Editing a minibinder against a DUF1508 domain-containing protein

The target is a DUF1508 domain-containing protein from Bacteroidota, possibly just one domain of it: MNYPKFQLLRSSNSQYYFVLRSKGNGEVILKASETYTTKQNCNSAIDSVRINAPYDSRYTKKDSLSNYTFNLKAANGQILSNSESYTSSSARDNGIEAVKRDAPGAPVEDLT

The starting design is an 84-residue minibinder: MKKYKSRKELVKKAREAAKELIEIDPKDPESIDYYMMVGYWIKLLVEEPKKYSKEQLKVLENTLMNLIDMVEELKEEKKKKLAQ

Here is the predicted structure of the unmutated complex.
């Protein structure tokens, strides 16, 4: 099983969403911020994640006690995906670097 | 999908598109943003291609092609606004 990869998944409401699995351990480092009515729209959202991932200004960080997160957004400000929760800002920042490393070249595994 | 015959041609087209965009209005924040994005994507393909598998390089190339299309659409939008 080769990582990194996006996984395209079916939600419980019969819509689609994606996750990004990291190169190192295959853990989820991004989740779609919403679900999509078509597979085509979900794949387009994945492409938007790839395009925006290398650019620092597309990340918004949020700090609270034991709950450090980030979002990745498009040029127009639309939030594309969310991180998991991290217990420190250092771990959260390492998560951002993993997304920058992994998202641009990650192929899609269609699990629907 | 096969718009370009080589990675070298793809990169050349990406550089040209980004340069043309920024030249329309060099201080436009959106144009500067896309110029920087294109530069970053070229760097991934040109400077360290060994970091990627053959499958990953194909994903990168396809993504840069999509970015070029977005830049070309943006160029036409900016030209129209300047003409008003």
């Amino acid at each position: 099983m080769n990582y990194p990869k996006f996984q395209l998944l079916r939600s419980s409401n019969s819509q689609y969403y994606f996750v990004l699995r990291s190169k190192g351990n295959g853990e989820v480092i991004l989740k779609a911020s919403e679900t999509y009515t078509t597979k085509q729209n979900c794949n387009s959202a994945i492409d938007s994640v790839r395009i925006n991932a290398p650019y620092d200004s597309r990340y918004t960080k949020k700090d609270s006690l034991s709950n450090y997160t980030f979002n990745l957004k498009a040029a127009n400000g639309q939030i594309l995906s969310n991180s998991e929760s991290y217990t420190s800002s250092s771990a959260r920042d390492n998560g951002i670097e993993a997304v920058k490393r992994d998202a641009p070249g990650a192929p899609v595994e269609d699990l629907t | 999908m096969k718009k370009y015959k080589s990675r070298k041609e793809l990169v050349k087209k990406a550089r040209e598109a980004a340069k043309e965009l920024i030249e329309i209005d060099p201080k436009d924040p959106e144009s500067i943003d896309y110029y920087m994005m294109v530069g970053y994507w070229i760097k991934l393909l040109v400077e360290e291609p060994k970091k990627y598998s053959k499958e990953q390089l194909k994903v990168l190339e396809n993504t840069l092609m999509n970015l070029i299309d977005m830049v070309e659409e943006l160029k036409e939008e900016k030209k129209k606004k300047l003409a008003q």

Every structure and binding outcome here comes from prediction, and none has been measured.

1. M36L+P49R changes two positions in the binder's second helix. M36 only grazes target Y55, and P49 has no lasting contact with the target. The variant ranks higher than the start and becomes the working design. L36 brushes Y55 much as the methionine does, and R49 finds no steady partner, so the contacts don't explain the gain. Leucine and arginine both sit comfortably in helices, which might help the binder hold its shape, but neither edit can be credited separately.

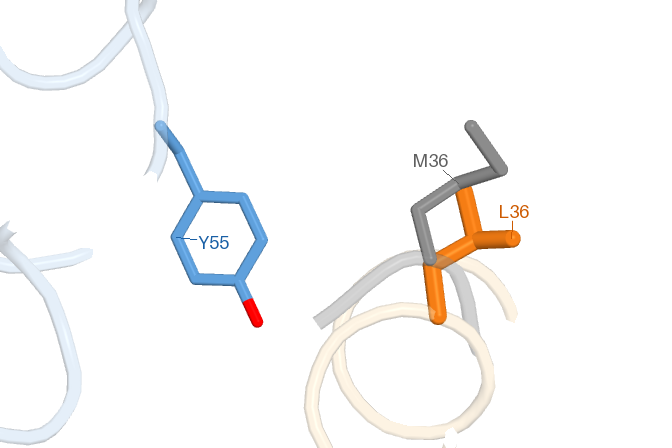
M36L beside target Y55, with the old side chain in gray, the new one in orange and the target in blue. These views use one predicted model apiece and draw its polar contacts as dashes; the text follows the consensus of the predictions, so the two can differ.

2. W41F exchanges one aromatic residue for another in the second helix, where the tryptophan lies against target R50, I51 and P104. The edit is predicted to strengthen binding and is carried forward. F41 rests on I51 and P104, although the R50 contact drops out of this model. Isoleucine and proline offer a nonpolar surface, and the smaller phenyl ring may settle onto it more easily than the indole does.

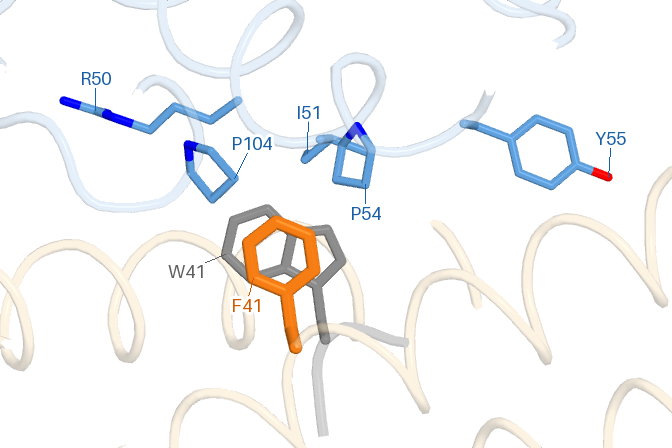
W41F among target R50, I51, P54, Y55 and P104.

3. V59H is in the binder's third helix. The valine sits against target R50 and the loop formed by G105, A106 and P107. This variant ranks far lower than the working design, so valine stays. The binder can no longer be placed on the target with confidence, which leaves no new contacts to interpret. Histidine is both larger and more polar than valine, and either property could be a problem so close to the target's backbone.

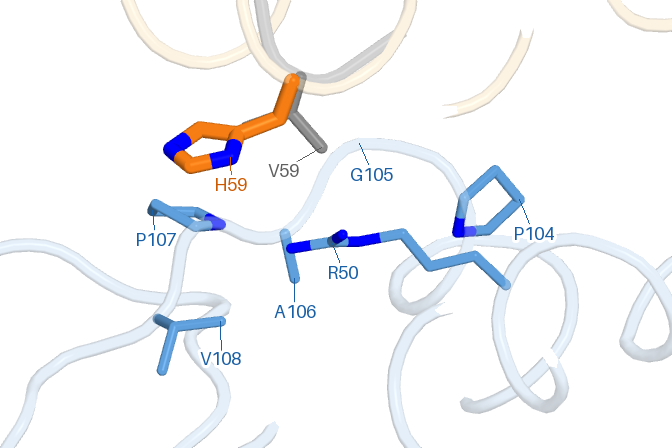
V59H with target R50, P104, G105, A106, P107 and V108.

4. V59L replaces the same valine, between target R50 and the G105 to P107 stretch, with a hydrophobic side chain one carbon larger. It is predicted to be severely damaging and is dropped. Again no reliable bound arrangement emerges. Since leucine is nonpolar, polarity alone cannot account for both results at this position. The likelier reading is that the site has room for a compact valine and little more.

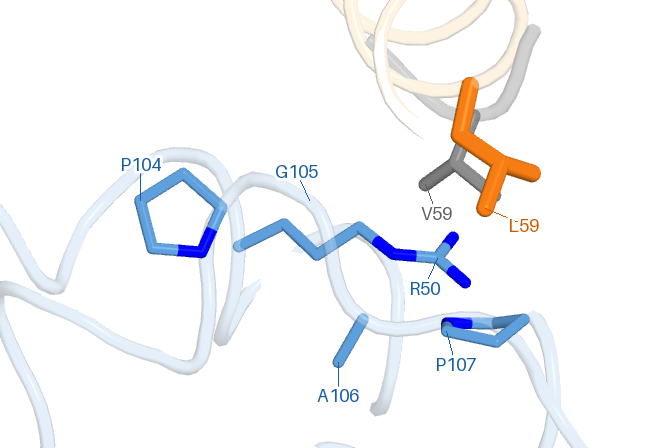
V59L with target R50, P104, G105, A106 and P107.

5. F41I+E55G edits both the second and third helices. Binder F41 contacts target I51 and P104, while binder E55 leans on target P107. The pair is predicted to weaken binding greatly, and neither edit is kept. The modelled complex is too uncertain to read. Isoleucine may not cover the surface that a flat ring does, while glycine removes a side chain and tends to loosen a helix. Either or both could be responsible.

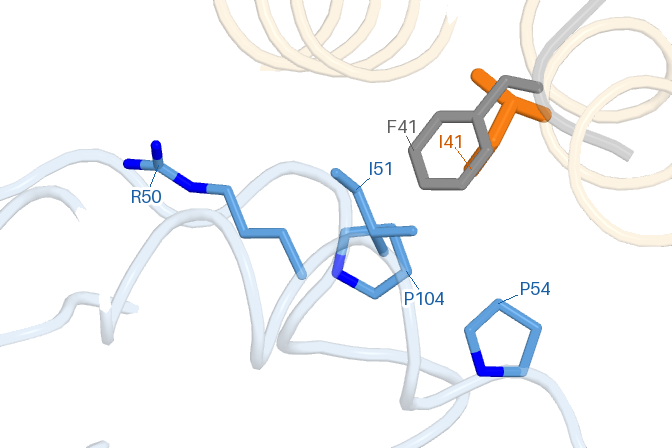
F41I with target R50, I51, P54 and P104.

6. K27N changes a lysine in a binder loop that makes no consistent contact with the target. The edit is predicted to be tolerated, ranking about level with the working design, which keeps its lysine. N27 does not engage the target either. Losing a positive charge here seems to matter little, presumably because the residue has no partner across the interface.

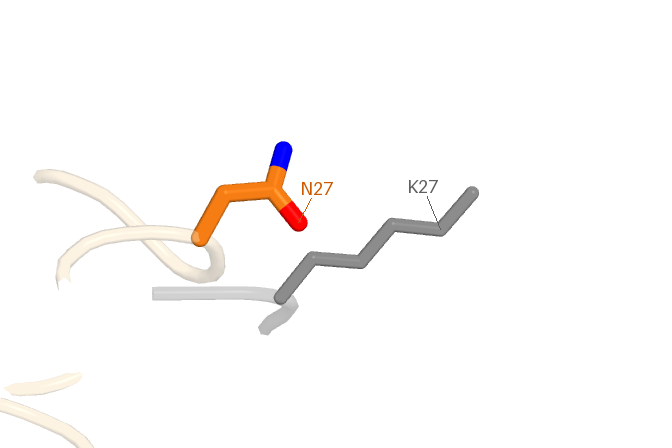
K27N, with no target residue near enough to be drawn.

7. L60W puts tryptophan into the third helix, where the binder's leucine meets target P104 and G105. The variant ranks far lower and is set aside. The prediction does not settle on a trustworthy way for the chains to meet. A proline followed by a glycine lets a helix come very close, and an indole probably takes up too much room to allow that approach.

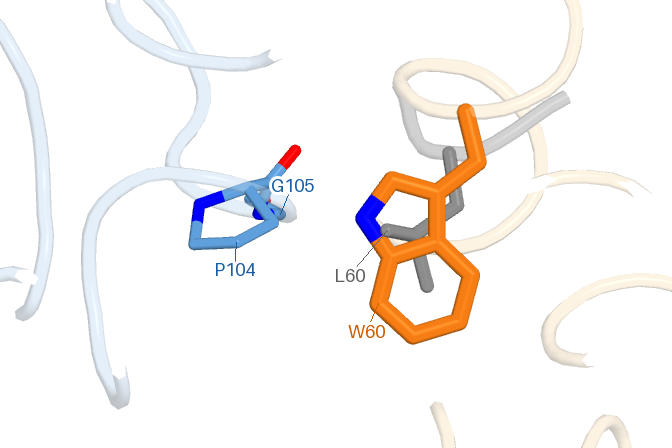
L60W next to target P104 and G105.

8. Q56W sits one helical turn earlier, at a binder glutamine that rests against target G105. Binding is predicted to weaken sharply, so Q56 is retained. There is no dependable complex to inspect. Glycine has no side chain, so this contact is essentially with the target's backbone, and a slim, flexible glutamine can plausibly lie along it where a rigid double ring cannot.

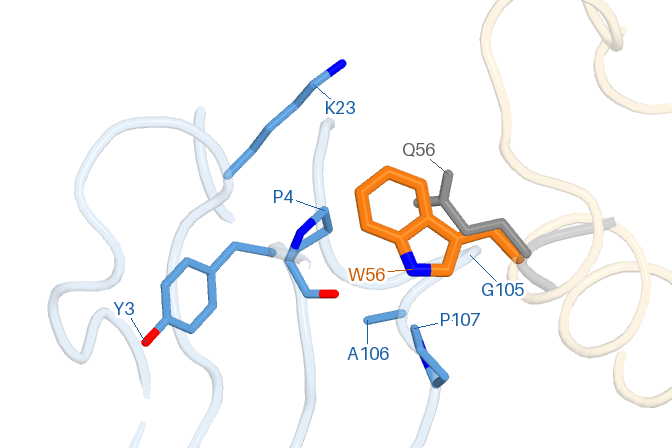
Q56W laid onto the working design's pose, with target Y3, P4, K23, G105, A106 and P107.

9. L60A shortens the binder leucine that contacts target P104 and G105. It ranks lower and is not adopted, though the drop is smaller than with tryptophan. A60 only just reaches P104 and no longer meets G105, while binder Y40 picks up a contact with P104. That new contact apparently does not make up for the lost hydrophobic surface. Taken with L60W, this suggests a space of about leucine's size, where underfilling costs less than overfilling.

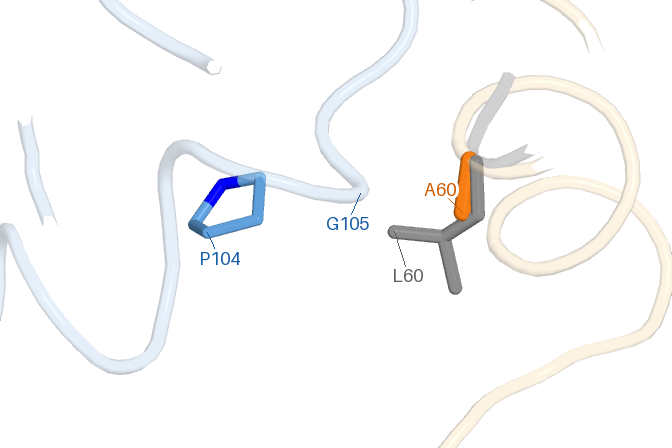
L60A next to target P104 and G105.

10. E55Y+V59F places aromatic rings on successive turns of the third helix. Binder E55 touches target P107, and binder V59 touches the same proline along with R50, G105 and A106. The combination is predicted to be highly damaging, and the working design stands. No credible docking is found. Phenylalanine at 59 would fit the size limit suggested by histidine and leucine, but the tyrosine's own effect cannot be separated out.

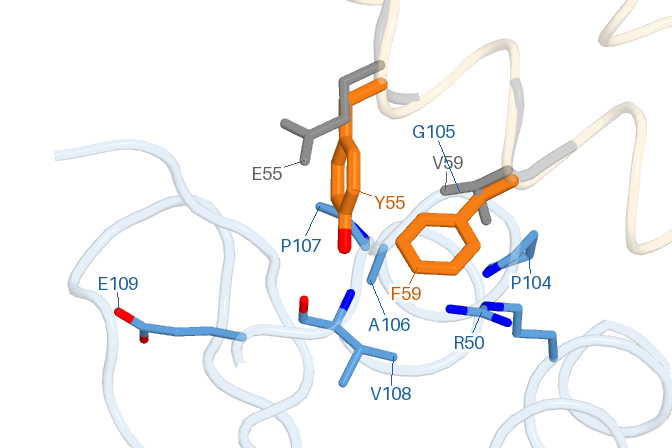
E55Y+V59F laid onto the working design's pose, with target R50, P104, G105, A106, P107, V108 and E109.

11. D33L replaces an aspartate in the binder's second helix that forms a salt bridge with target R58. The variant ranks far below the working design, and D33 stays. The binder's position on the target becomes uncertain. Leucine resembles aspartate in outline but has no charge to offer the arginine, so the result suggests that this ion pair helps fix the orientation of a largely hydrophobic interface.

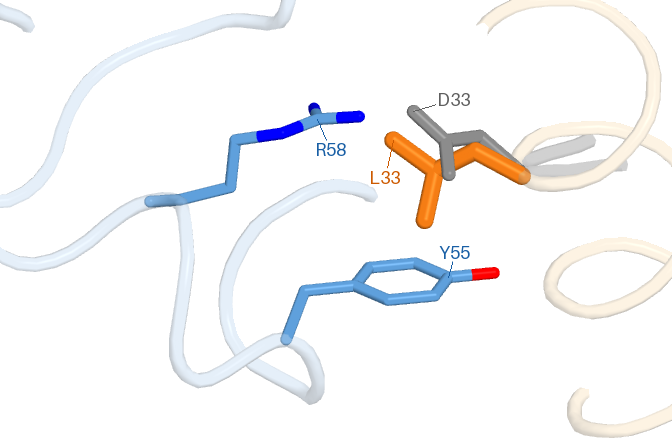
D33L with target Y55 and R58.

12. K2S+M70K combines an edit near the binder's N terminus with one in its third helix. K2 has no regular contact with the target, and M70 makes only a glancing one with target I51. The pair is predicted to be advantageous, and both edits join the working design. Neither S2 nor K70 holds a steady contact with the target, so the interface offers no direct explanation. Lysine may suit a position at the rim better than methionine does, but the gain could equally come from K2S.

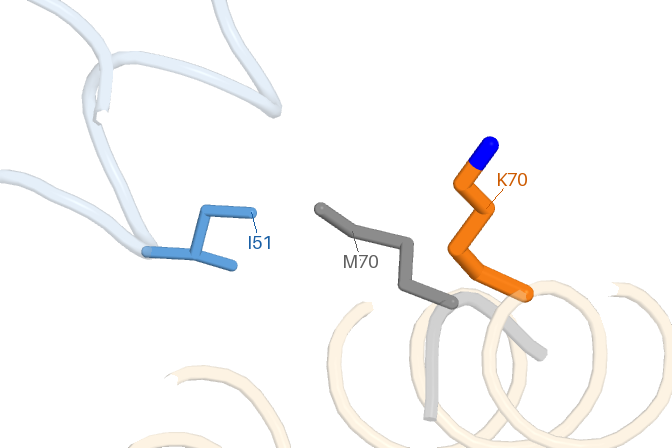
M70K near target I51.

13. V59L+L67R alters two hydrophobic residues of the third helix. Binder V59 lies against target R50 and G105 to P107, and in the current working design binder L67 rests on target I51. The variant is predicted to weaken binding drastically and is discarded. Its bound arrangement cannot be assigned with confidence. V59L alone has a similar effect in variant 4 and may be sufficient here, so little can be concluded about arginine at 67.

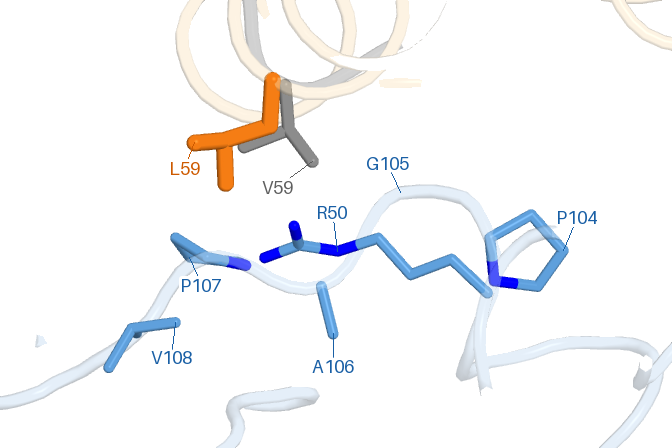
V59L in the variant laid onto the working design's pose, with target R50, P104, G105, A106, P107 and V108.

14. V59K brings a long, flexible, positively charged side chain to the valine's place beside target R50, G105, A106 and P107. It ranks much lower, and valine is kept. Once more the model gives no reliable complex. Repulsion from R50 could contribute, but the simplest explanation covering histidine, leucine, phenylalanine and lysine is that all are larger than valine and lack its compact, beta-branched shape.

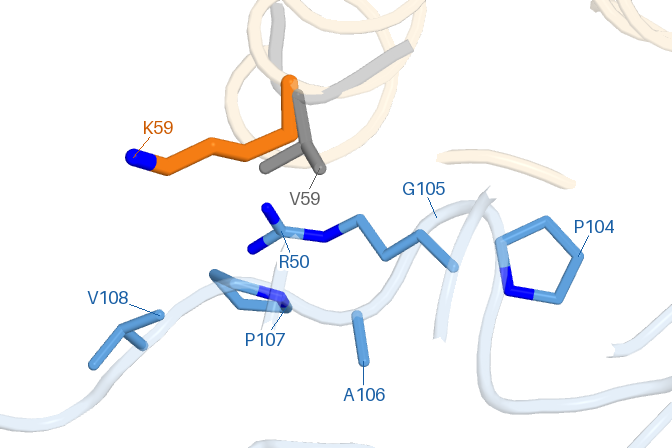
V59K with target R50, P104, G105, A106, P107 and V108.

15. Y40G+L67I changes the binder tyrosine that lies on target P54 and the leucine that meets target I51. Together the edits are predicted to be very damaging, and neither is carried forward. G40 has no stable contact with the target, whereas I67 still reaches I51. Binder T63 gains a contact with I51, and a backbone hydrogen bond between binder L36 and target Y55 is lost. Aromatic rings stack well on proline and glycine can destabilize a helix, so Y40G is the likelier cause, although it is not tested alone.

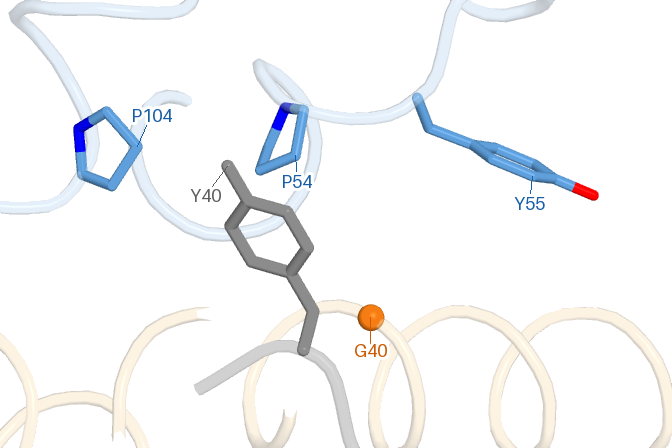
Y40G with target P54, Y55 and P104.

16. E55D+L67E shortens the binder glutamate that touches target P107 and puts an acid in place of the leucine on target I51. The variant ranks lower, leaving the working design unchanged. D55 no longer holds onto P107, while E67 remains against I51. Elsewhere, binder M37 loses its contact with target Y55, and binder N66 loses a hydrogen bond to target D47. Aspartate may be too short to reach the proline, and a carboxylate is a poor neighbor for isoleucine, so both edits could contribute.

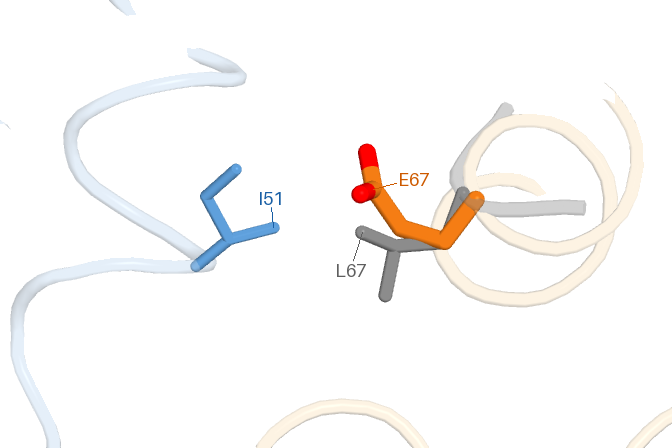
L67E beside target I51.

17. Y40Q+L60I swaps the binder tyrosine on target P54 for glutamine, and the leucine on target P104 and G105 for its isomer. Binding is predicted to weaken substantially, and both edits are dropped. Q40 still touches P54, while I60 keeps G105 but loses P104. Glutamine probably makes a poorer contact than a broad aromatic face, and moving the branch point at 60 may spoil the fit despite an unchanged volume. The share of each edit is unknown.

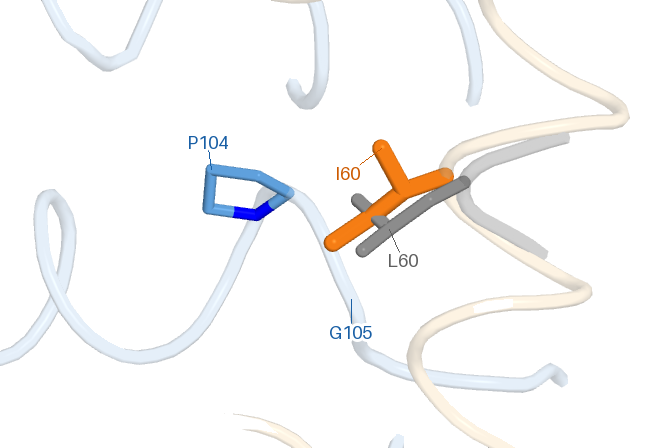
L60I next to target P104 and G105.

18. M37Q+L67E introduces polar residues at binder M37, which spans target I51 and Y55, and at binder L67, which also contacts I51. This variant ranks lower and is not kept. Q37 holds onto Y55 but loses I51, and E67 still lies against I51. The likely cost is poorer hydrophobic cover for that isoleucine. Both variants containing L67E rank lower, which fits this reading, though each has a second edit.

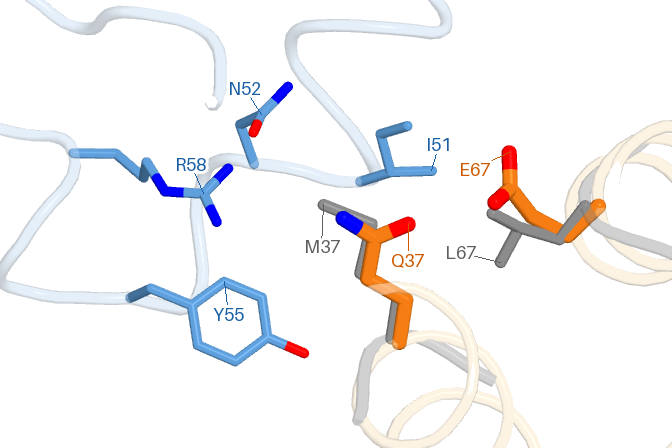
M37Q+L67E with target I51, N52, Y55 and R58.

The best design overall is variant 12, which carries K2S+M36L+W41F+P49R+M70K. It ranks far higher than the start, and its interface is predicted with confidence. Its sequence is: MSKYKSRKELVKKAREAAKELIEIDPKDPESIDYYLMVGYFIKLLVEERKKYSKEQLKVLENTLMNLIDKVEELKEEKKKKLAQ

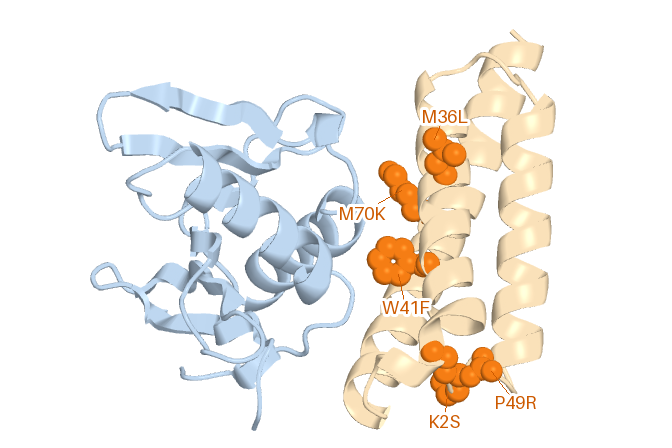
The whole final complex, with the target in pale blue, the binder in pale orange and the side chains that differ from the start as orange spheres.

The predictions favor a binder that lays two helices across the nonpolar surface of target I51, P54 and Y55 and fits closely against the target loop from P104 to P107. On the binder's second helix, they favor an acid at 33 to pair with target R58, and phenylalanine over tryptophan at 41, where the ring meets target R50, I51 and P104 in the final model. W41F is the only retained edit whose benefit is isolated, since the others arrive in pairs and lie at the margin or away from the interface. Paired variants also point, less firmly, to an aromatic ring at binder 40 over target P54, and to hydrophobic side chains at binder 37 and 67 around target I51.

On the binder's third helix, size and shape appear to matter most. The predictions favor compact valine at 59, although nothing smaller is tested, along with leucine at 60 and a slender residue such as glutamine at 56. Glutamate at binder 55 reaches target P107, but its importance is never isolated, nor is that of the hydrogen bond from binder N66 to target D47. The changes to avoid are adding bulk against the target's proline and glycine loop, trimming binder L60 and removing the salt bridge, and probably also giving up the aromatic rings or surrounding target I51 with polar groups.